Biochemist: The target is a DUF5063 domain-containing protein from Alphaproteobacteria: MGSGLAPSRRHFVKTDLERHQPICHSEVMDTSPAIHAARQFLSIAWDGPVPTDAELTAALDRLITAYHITPNGGPSEGDFEAPRDSGPALFQRVAARFPDYGLYPCADPTDGPNAELGGGDAIDDLGDITLDMNEVVWLANNVSLDDAHWSFRLLFFHWGTHARDLLRYLHGRQFG

The starting minibinder is: MRKVGVNELLGQLDEAVKDIDLPKFTVDVDDYDTKEELKEKVKEEIEKQLKAAGIDDPKEFALEKVVRNYVRAALQ

The two are predicted to dock like this:
Amino acid sequence: MGSGLAPSRRHFVKTDLERHQPICHSEVMDTSPAIHAARQFLSIAWDGPVPTDAELTAALDRLITAYHITPNGGPSEGDFEAPRDSGPALFQRVAARFPDYGLYPCADPTDGPNAELGGGDAIDDLGDITLDMNEVVWLANNVSLDDAHWSFRLLFFHWGTHARDLLRYLHGRQFG
Amino acid sequence: MRKVGVNELLGQLDEAVKDIDLPKFTVDVDDYDTKEELKEKVKEEIEKQLKAAGIDDPKEFALEKVVRNYVRAALQ
């Protein structure tokens, strides 16, 4: 179950498992807060039983926390593309798995108190976060940790906004 | 109407930029008719901010990747 290792960097010491490295399992699991949080989010959201609102909330909180402590990384020059579901197909999967999620009123708080109220969409939020985290994990597995960190932080304007909007929606579902 | 701070994006292009307090700007994606027009505007604004920070020669492949991924996500 060592799927948490970055594919471009297998440290020799880790594969040899010497006696004076008693935390090899923890080190592998914790070598990148971003990759750990991204994998955990994907697992909670998609693997096994449908998460409760509280479980999904906690996974999203950990994802946002990881952003604040993740190094910038940097993109490799190579030409590579993570596989992606089309948006519509993924959104259909989200709707099927989370049938009680839907639209909610939303406004950008920086538009001021008189801003017109728009709509948010928990299905869109979860789908967009999933797309970005799939890319981050794919980069960690297939390219490099630096590329994965770079993507994780670059895309925060996108998945981070969705995560914070979704968190507010989930909070409302739990507490009003 | 989506608004994004650019300072974090600039940090991804050059480590020196991450320590510079750049002016923020936002791009309203609804003001543009095509994806290519939006990409040109985003690239122009990033280059302007880099120049203001004293960075005149960013790695072109990194700039192109930033613009591509930013616009893709903003339109997603």
């Amino acid at each position: 179950m060592g799927s948490g290792l970055a594919p471009s960097r297998r440290h020799f010491v880790k594969t040899d498992l010497e006696r004076h490295q008693p935390i090899c399992h923890s080190e592998v699991m914790d070598t990148s807060p971003a990759i750990h949080a991204a994998r955990q989010f994907l697992s909670i959201a998609w693997d096994g039983p449908v998460p409760t609102d509280a479980e999904l909330t906690a996974a999203l909180d950990r994802l946002i926390t990881a952003y604040h402590i993740t190094p910038n990384g940097g993109p490799s020059e190579g030409d590579f593309e993570a596989p992606r579901d089309s948006g519509p197909a993924l959104f259909q999967r989200v709707a099927a798995r989370f049938p009680d999620y839907g639209l909610y009123p939303c406004a950008d708080p920086t538009d001021g108190p008189n801003a017109e109220l728009g709509g948010g969409d928990a299905i869109d939020d979860l789908g967009d976060i999933t797309l970005d985290m799939n890319e981050v994990v794919w980069l960690a597995n297939n390219v490099s940790l630096d590329d994965a960190h770079w993507s994780f932080r670059l895309l925060f304007f996108h998945w981070g906004t969705h995560a914070r909007d979704l968190l507010r929606y989930l909070h409302g579902r739990q507490f009003g | 109407m989506r608004k994004v701070g650019v300072n974090e994006l600039l940090g991804q292009l050059d480590e020196a930029v991450k320590d510079i307090d750049l002016p923020k700007f936002t791009v309203d994606v609804d003001d543009y008719d095509t994806k290519e027009e939006l990409k040109e505007k985003v690239k122009e604004e990033i280059e302007k901010q880099l120049k203001a920070a004293g960075i005149d020669d960013p790695k072109e492949f990194a700039l192109e990747k930033v613009v591509r991924n930013y616009v893709r996500a903003a339109l997603q």

All structures and binding outcomes here are predictions, with no experiments behind them.

The first mutant is F61N/Q76G. Binder F61, in helix 4, rests on target loop residues P75, S76 and E77, while the binder's terminal Q76 hydrogen-bonds to target R84 and D128 and touches H158. Does this mutant hold the target more tightly?

Structural biologist: Seemingly not; its predicted grip loosens drastically, leaving no reliable pose. Both changes probably sacrifice contacts, but their effects can't be separated here.

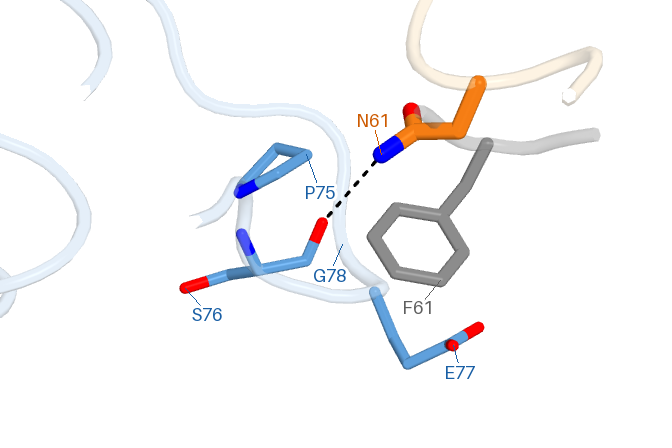
F61N beside target P75, S76, E77 and G78, with the old side chain gray, the new one orange and target residues blue. Each close-up shows one of several predicted models, with close polar atoms joined by dashes; some don't hold up in repeat predictions, and the text doesn't count them.

Biochemist: Binder Y70, in helix 4, lies against target F157. Is binding worse or better with Y70F?

Structural biologist: Better, as predicted, so this becomes the baseline. F70 still meets F157, although binder Q12 loses a hydrogen bond to target W150. Shedding the hydroxyl probably suits this nonpolar contact.

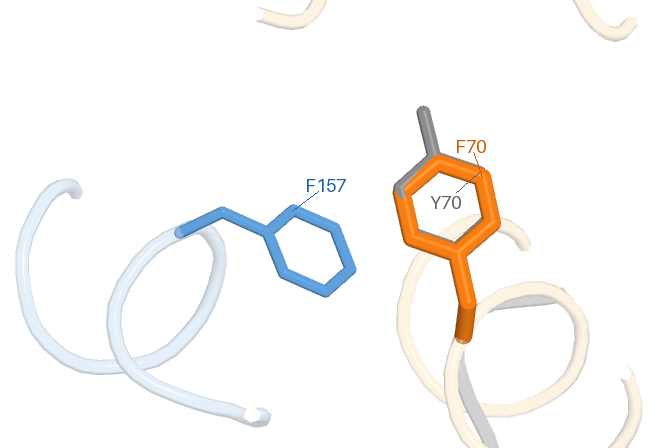
Y70F beside target F157.

Biochemist: Binder N69, also in helix 4, touches target L154. Would you estimate that N69T improves, impairs or maintains binding?

Structural biologist: It likely maintains predicted binding, so N69 stays. Threonine reaches target L155 as well as L154, but the extra nonpolar contact apparently adds little.

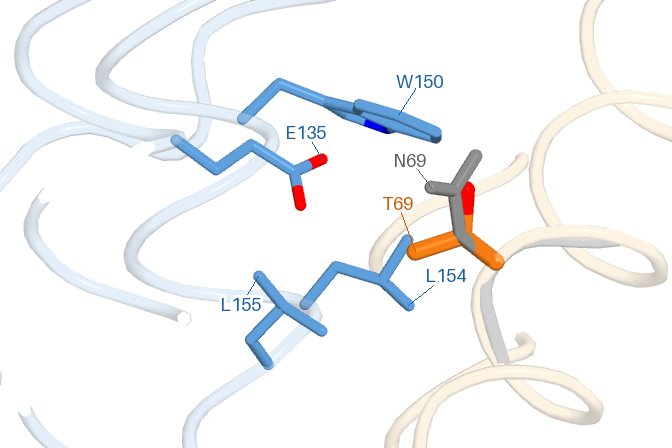
N69T with target E135, W150, L154 and L155.

Biochemist: F61H/K65Y changes the binder's ring on target P75–E77 and its helix 4 lysine, which hydrogen-bonds to the backbone of target S76 and G78 and leans on W150. Does it hold on more tightly?

Structural biologist: Seemingly not; the modelled grip is far looser, with no dependable placement. Histidine is more polar than phenylalanine, and tyrosine lacks lysine's flexible, charged tip. Either could be responsible.

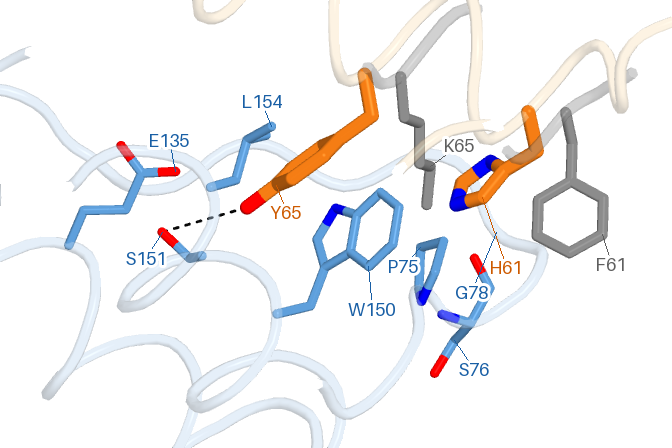
F61H/K65Y near target P75, S76, G78 and W150.

Biochemist: Binder E8, in helix 1, touches and hydrogen-bonds to target Y67 and forms a salt bridge with R153. Is binding worse or better with E8D?

Structural biologist: Neither; the prediction is about unchanged, and E8 stays. The shorter aspartate only grazes Y67 and R153, suggesting those interactions contribute little.

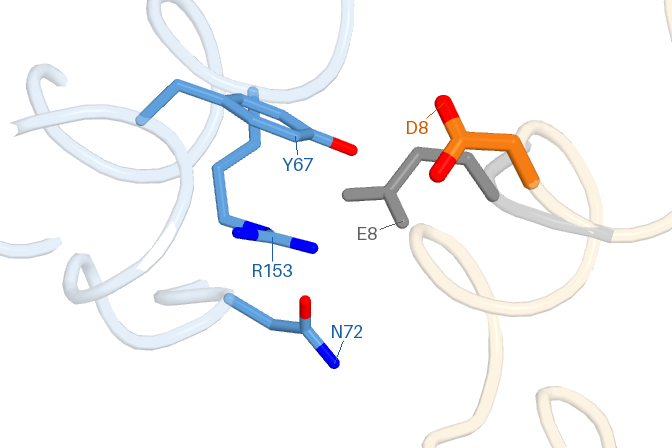
E8D with target Y67, N72 and R153.

Biochemist: E8R/F61A changes that same glutamate and the binder's ring on target P75–E77. Does it improve, impair or maintain binding?

Structural biologist: It likely impairs it severely, as no convincing complex is predicted. Arginine could repel target R153, and alanine would leave the loop largely uncovered, but this mutant isolates neither effect.

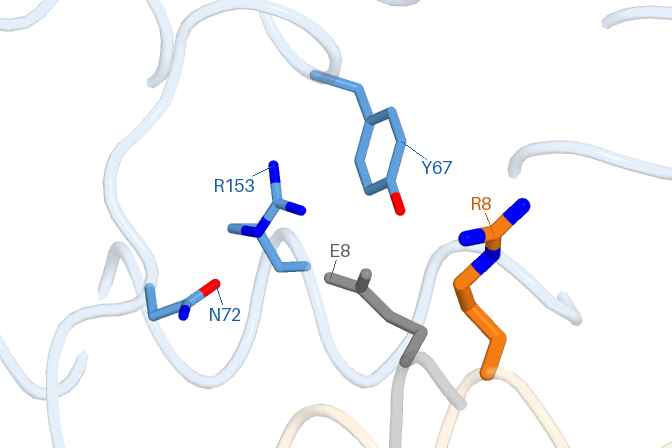
E8R with target Y67, N72 and R153.

Biochemist: Binder Q12, in helix 1, sits against target N72, W150 and L154, while binder K65 links the target's loop backbone and W150. Does Q12F/K65Q hold on more tightly?

Structural biologist: Seemingly not; its computed grip weakens greatly and the pose is uncertain. Phenylalanine may crowd the site, or the shorter, neutral glutamine may fail to hold the loop.

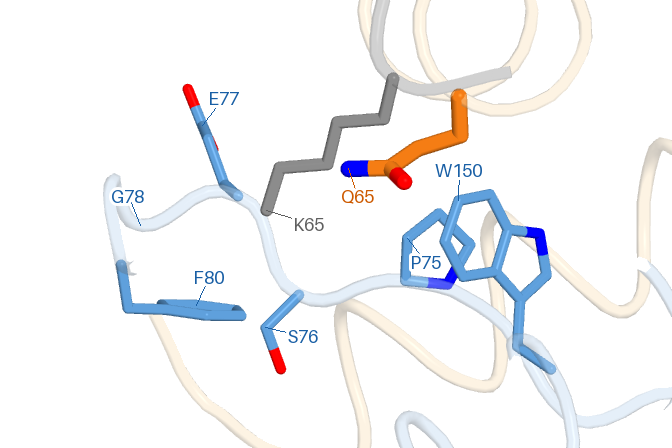
K65Q, laid onto the earlier design's pose, near target S76, G78, F80 and W150.

Biochemist: Take binder F61 alone, on target P75, S76 and E77. Is binding worse or better with F61L?

Structural biologist: Far worse in the prediction, with no trustworthy pose. Leucine is hydrophobic too, so that property seems insufficient. A broad, flat ring probably fits better against proline and the neighbouring backbone.

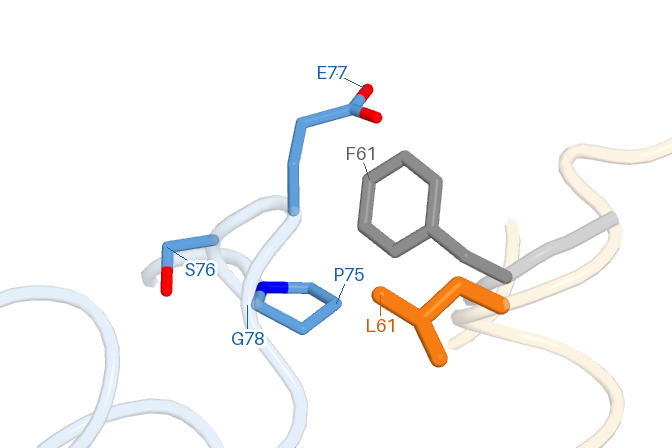
F61L beside target P75, S76, E77 and G78.

Biochemist: Now binder K65 alone, with its bonds to target S76 and G78 and its contact with W150. What is your estimate for K65M: improved, impaired or maintained?

Structural biologist: Likely impaired, and heavily; the prediction finds no settled binding mode. Methionine resembles lysine's nonpolar stem but lacks its ammonium group, which suggests that the charged tip and its hydrogen bonds to backbone carbonyls matter.

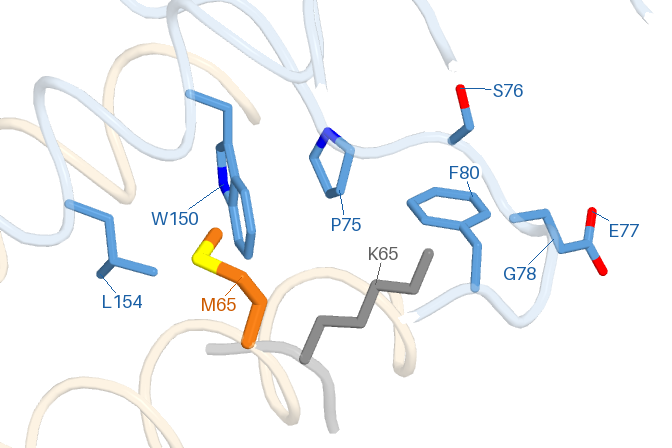
K65M, laid onto the earlier design's pose, near target S76, G78 and W150.

Biochemist: Binder Q12 contacts target N72, W150 and L154. Does the Q12E mutant hold on more tightly?

Structural biologist: Seemingly not; its predicted grip loosens. Glutamate keeps no lasting target contact despite its similar shape, perhaps because burying a charge beside tryptophan and leucine is costly. The baseline still carries only Y70F.

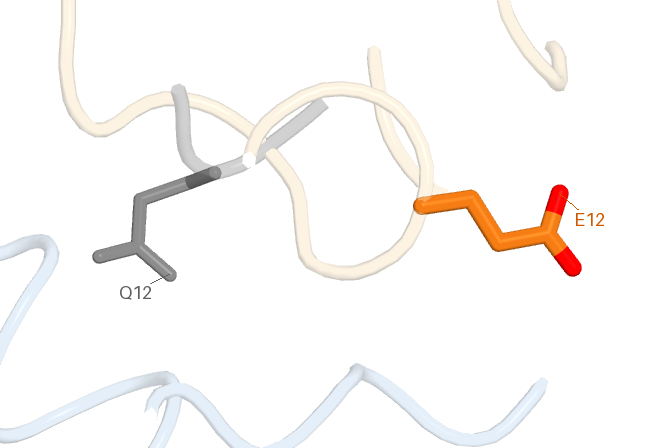
Q12E, with the old binder laid onto the new pose and no target residue close enough to draw.

Biochemist: Binder G11, in helix 1, hydrogen-bonds through its backbone to target N72. Is binding worse or better with G11P?

Structural biologist: Better by prediction, and G11P joins the baseline. The backbone bond persists. Binder Q12 gains a backbone hydrogen bond to target W150 and contact with R153, and binder E15 meets target N72. Meanwhile, binder E8 loses its bonds to target Y67 and R153, and binder R72 stops resting on target R84. Proline restricts the backbone and may settle this segment into a more favorable position.

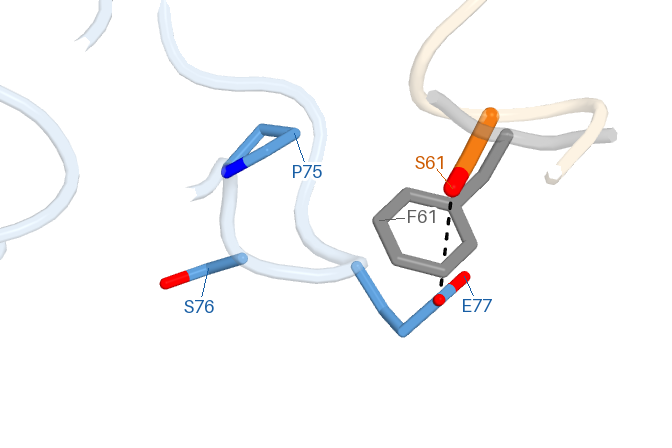
F61S beside target P75, S76 and E77.



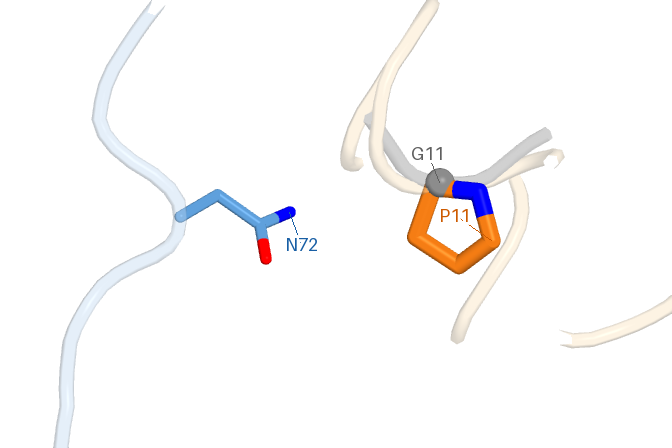
G11P beside target N72.

Biochemist: To step back, that F61S mutant comes just before G11P, on the baseline carrying only Y70F, and replaces the binder's ring on target P75–E77. Does it improve, impair or maintain binding?

Structural biologist: It likely impairs it greatly, with no credible pose predicted, so F61 stays. Small, polar serine presumably can't cover the loop, which agrees with the leucine result.

Biochemist: On the G11P/Y70F baseline, binder V66 in helix 4 touches target W150. Does V66A hold on more tightly?

Structural biologist: Seemingly not; its predicted grip stays similar, so the baseline keeps valine. Alanine still reaches W150. Binder A62 gains contact with target P75 while binder N69 loses target L154, possibly an even trade.

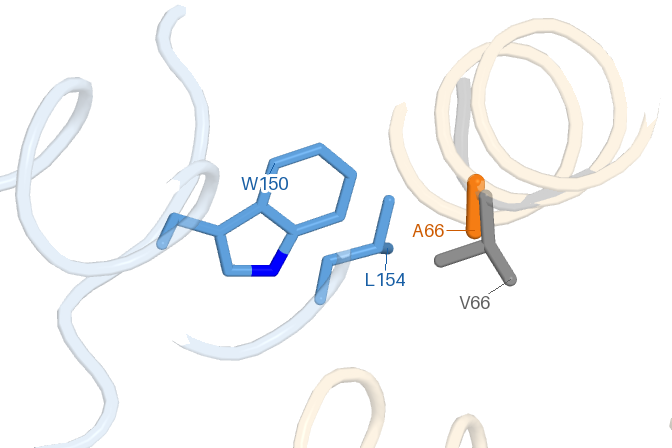
V66A with target W150 and L154.

Biochemist: Binder F70 lies against target F157. Is binding worse or better with F70Y?

Structural biologist: Worse, as computed, so F70 stays. Tyrosine also meets F157, so the contacts don't explain the difference. Both directions of this swap favor phenylalanine, perhaps because the hydroxyl loses water without gaining a partner.

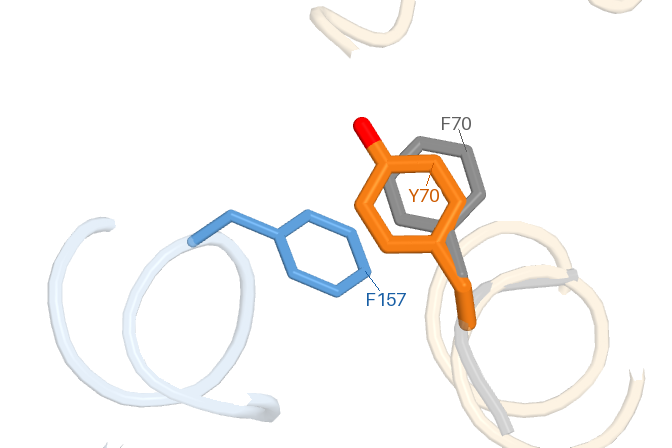
F70Y beside target F157.

Biochemist: Binder E8 now only brushes target Y67. Binder R72, in helix 4, forms a salt bridge with target E135 while sitting near the positive R84. Would E8L/R72E improve, impair or maintain binding?

Structural biologist: It likely impairs predicted binding. Neither new residue holds a stable target contact, and binder E15 leaves target N72. Repulsion between the new glutamate and target E135 is plausible, though E8L may contribute.

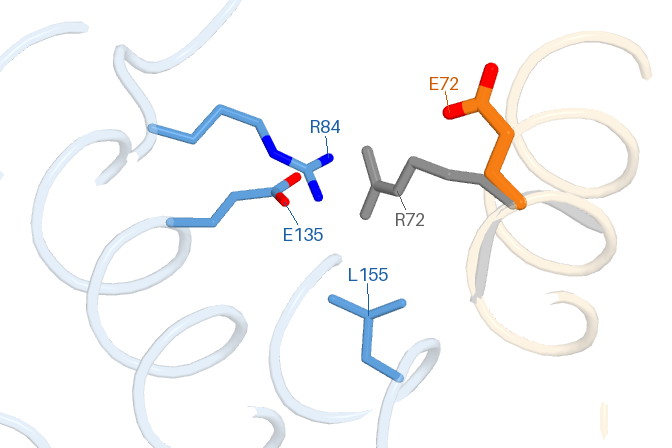
R72E with target R84, E135 and L155.

Biochemist: P11G/R72Y changes the binder proline whose backbone bonds to target N72 and the arginine paired with target E135. Does it hold on more tightly?

Structural biologist: Seemingly not; its modelled grip loosens sharply, and the baseline stands. Tyrosine leans on target R84, but the salt bridge is gone and glycine makes no persistent contact. Binder E8 regains its hydrogen bond to target Y67, while binder E15 and A74 lose target N72 and F157, respectively. Added flexibility and lost charge pairing may both hurt.

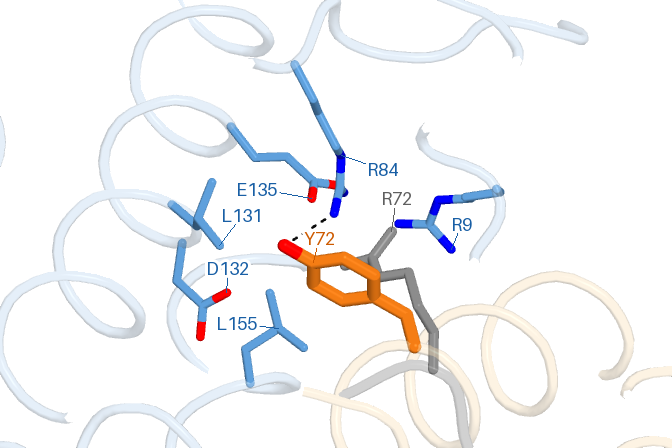
R72Y near target R84, L131, D132 and E135.

Biochemist: Binder Q49, in helix 3, has no regular contact with the target, and binder V66 touches target W150. Is binding worse or better with Q49L/V66A?

Structural biologist: Better in the prediction, and both changes are kept. A66 still touches W150, binder N69 loses target L154, and L49 stays off the interface. V66A alone makes little difference, which points to Q49L, by itself or together with alanine. The contacts don't explain the gain; leucine might stabilize the binder's fold.

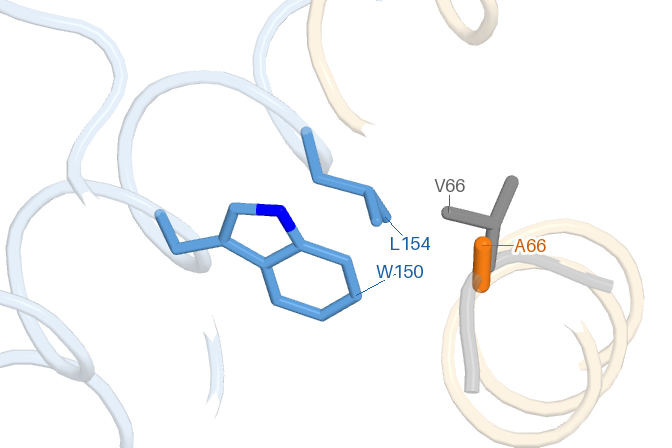
V66A beside target W150 and L154.

Biochemist: Which design comes out best overall?

Structural biologist: The one carrying G11P/Q49L/V66A/Y70F, with a confidently modelled interface and far better predicted binding than the start: MRKVGVNELLPQLDEAVKDIDLPKFTVDVDDYDTKEELKEKVKEEIEKLLKAAGIDDPKEFALEKAVRNFVRAALQ

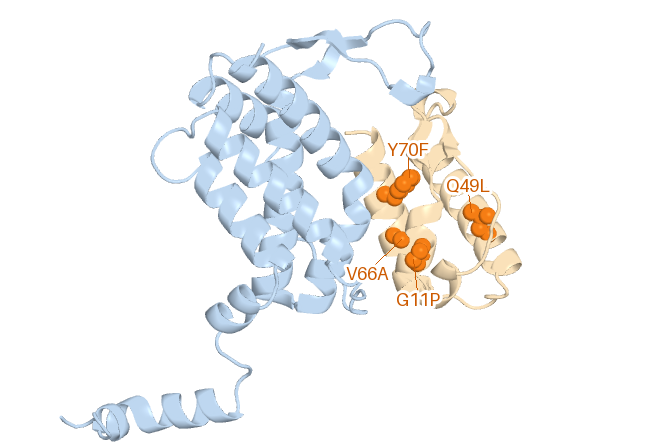
The whole final complex, with the target pale blue, the binder pale orange and side chains that differ from the start as orange spheres.

Biochemist: So what does this target want from a binder?

Structural biologist: The predictions favor a helix 4 that holds both the target's P75–G78 loop and its nonpolar helical surface around W150 and F157. The clearest preferences are binder F61, an aromatic ring against the loop, and K65, a long, positive side chain bonding to the loop's backbone. Every mutant tried that changes either fares far worse. Further along the binder, position 70 favors phenylalanine over tyrosine, and alanine suffices at 66. Binder A73 and A74 also meet target F157, though neither is varied. Binder R72 seems worth keeping opposite target E135, but that evidence comes only from paired changes.

In binder helix 1, the predictions favor proline at 11 and neutral glutamine at 12, against target W150, R153 and L154, while the salt bridge from binder E8 appears dispensable. Leucine at binder position 49 may help indirectly. They argue against giving up the ring at 61 or the charged tip at 65, adding a hydroxyl at 70, or placing a negative charge at 12 and possibly at 72.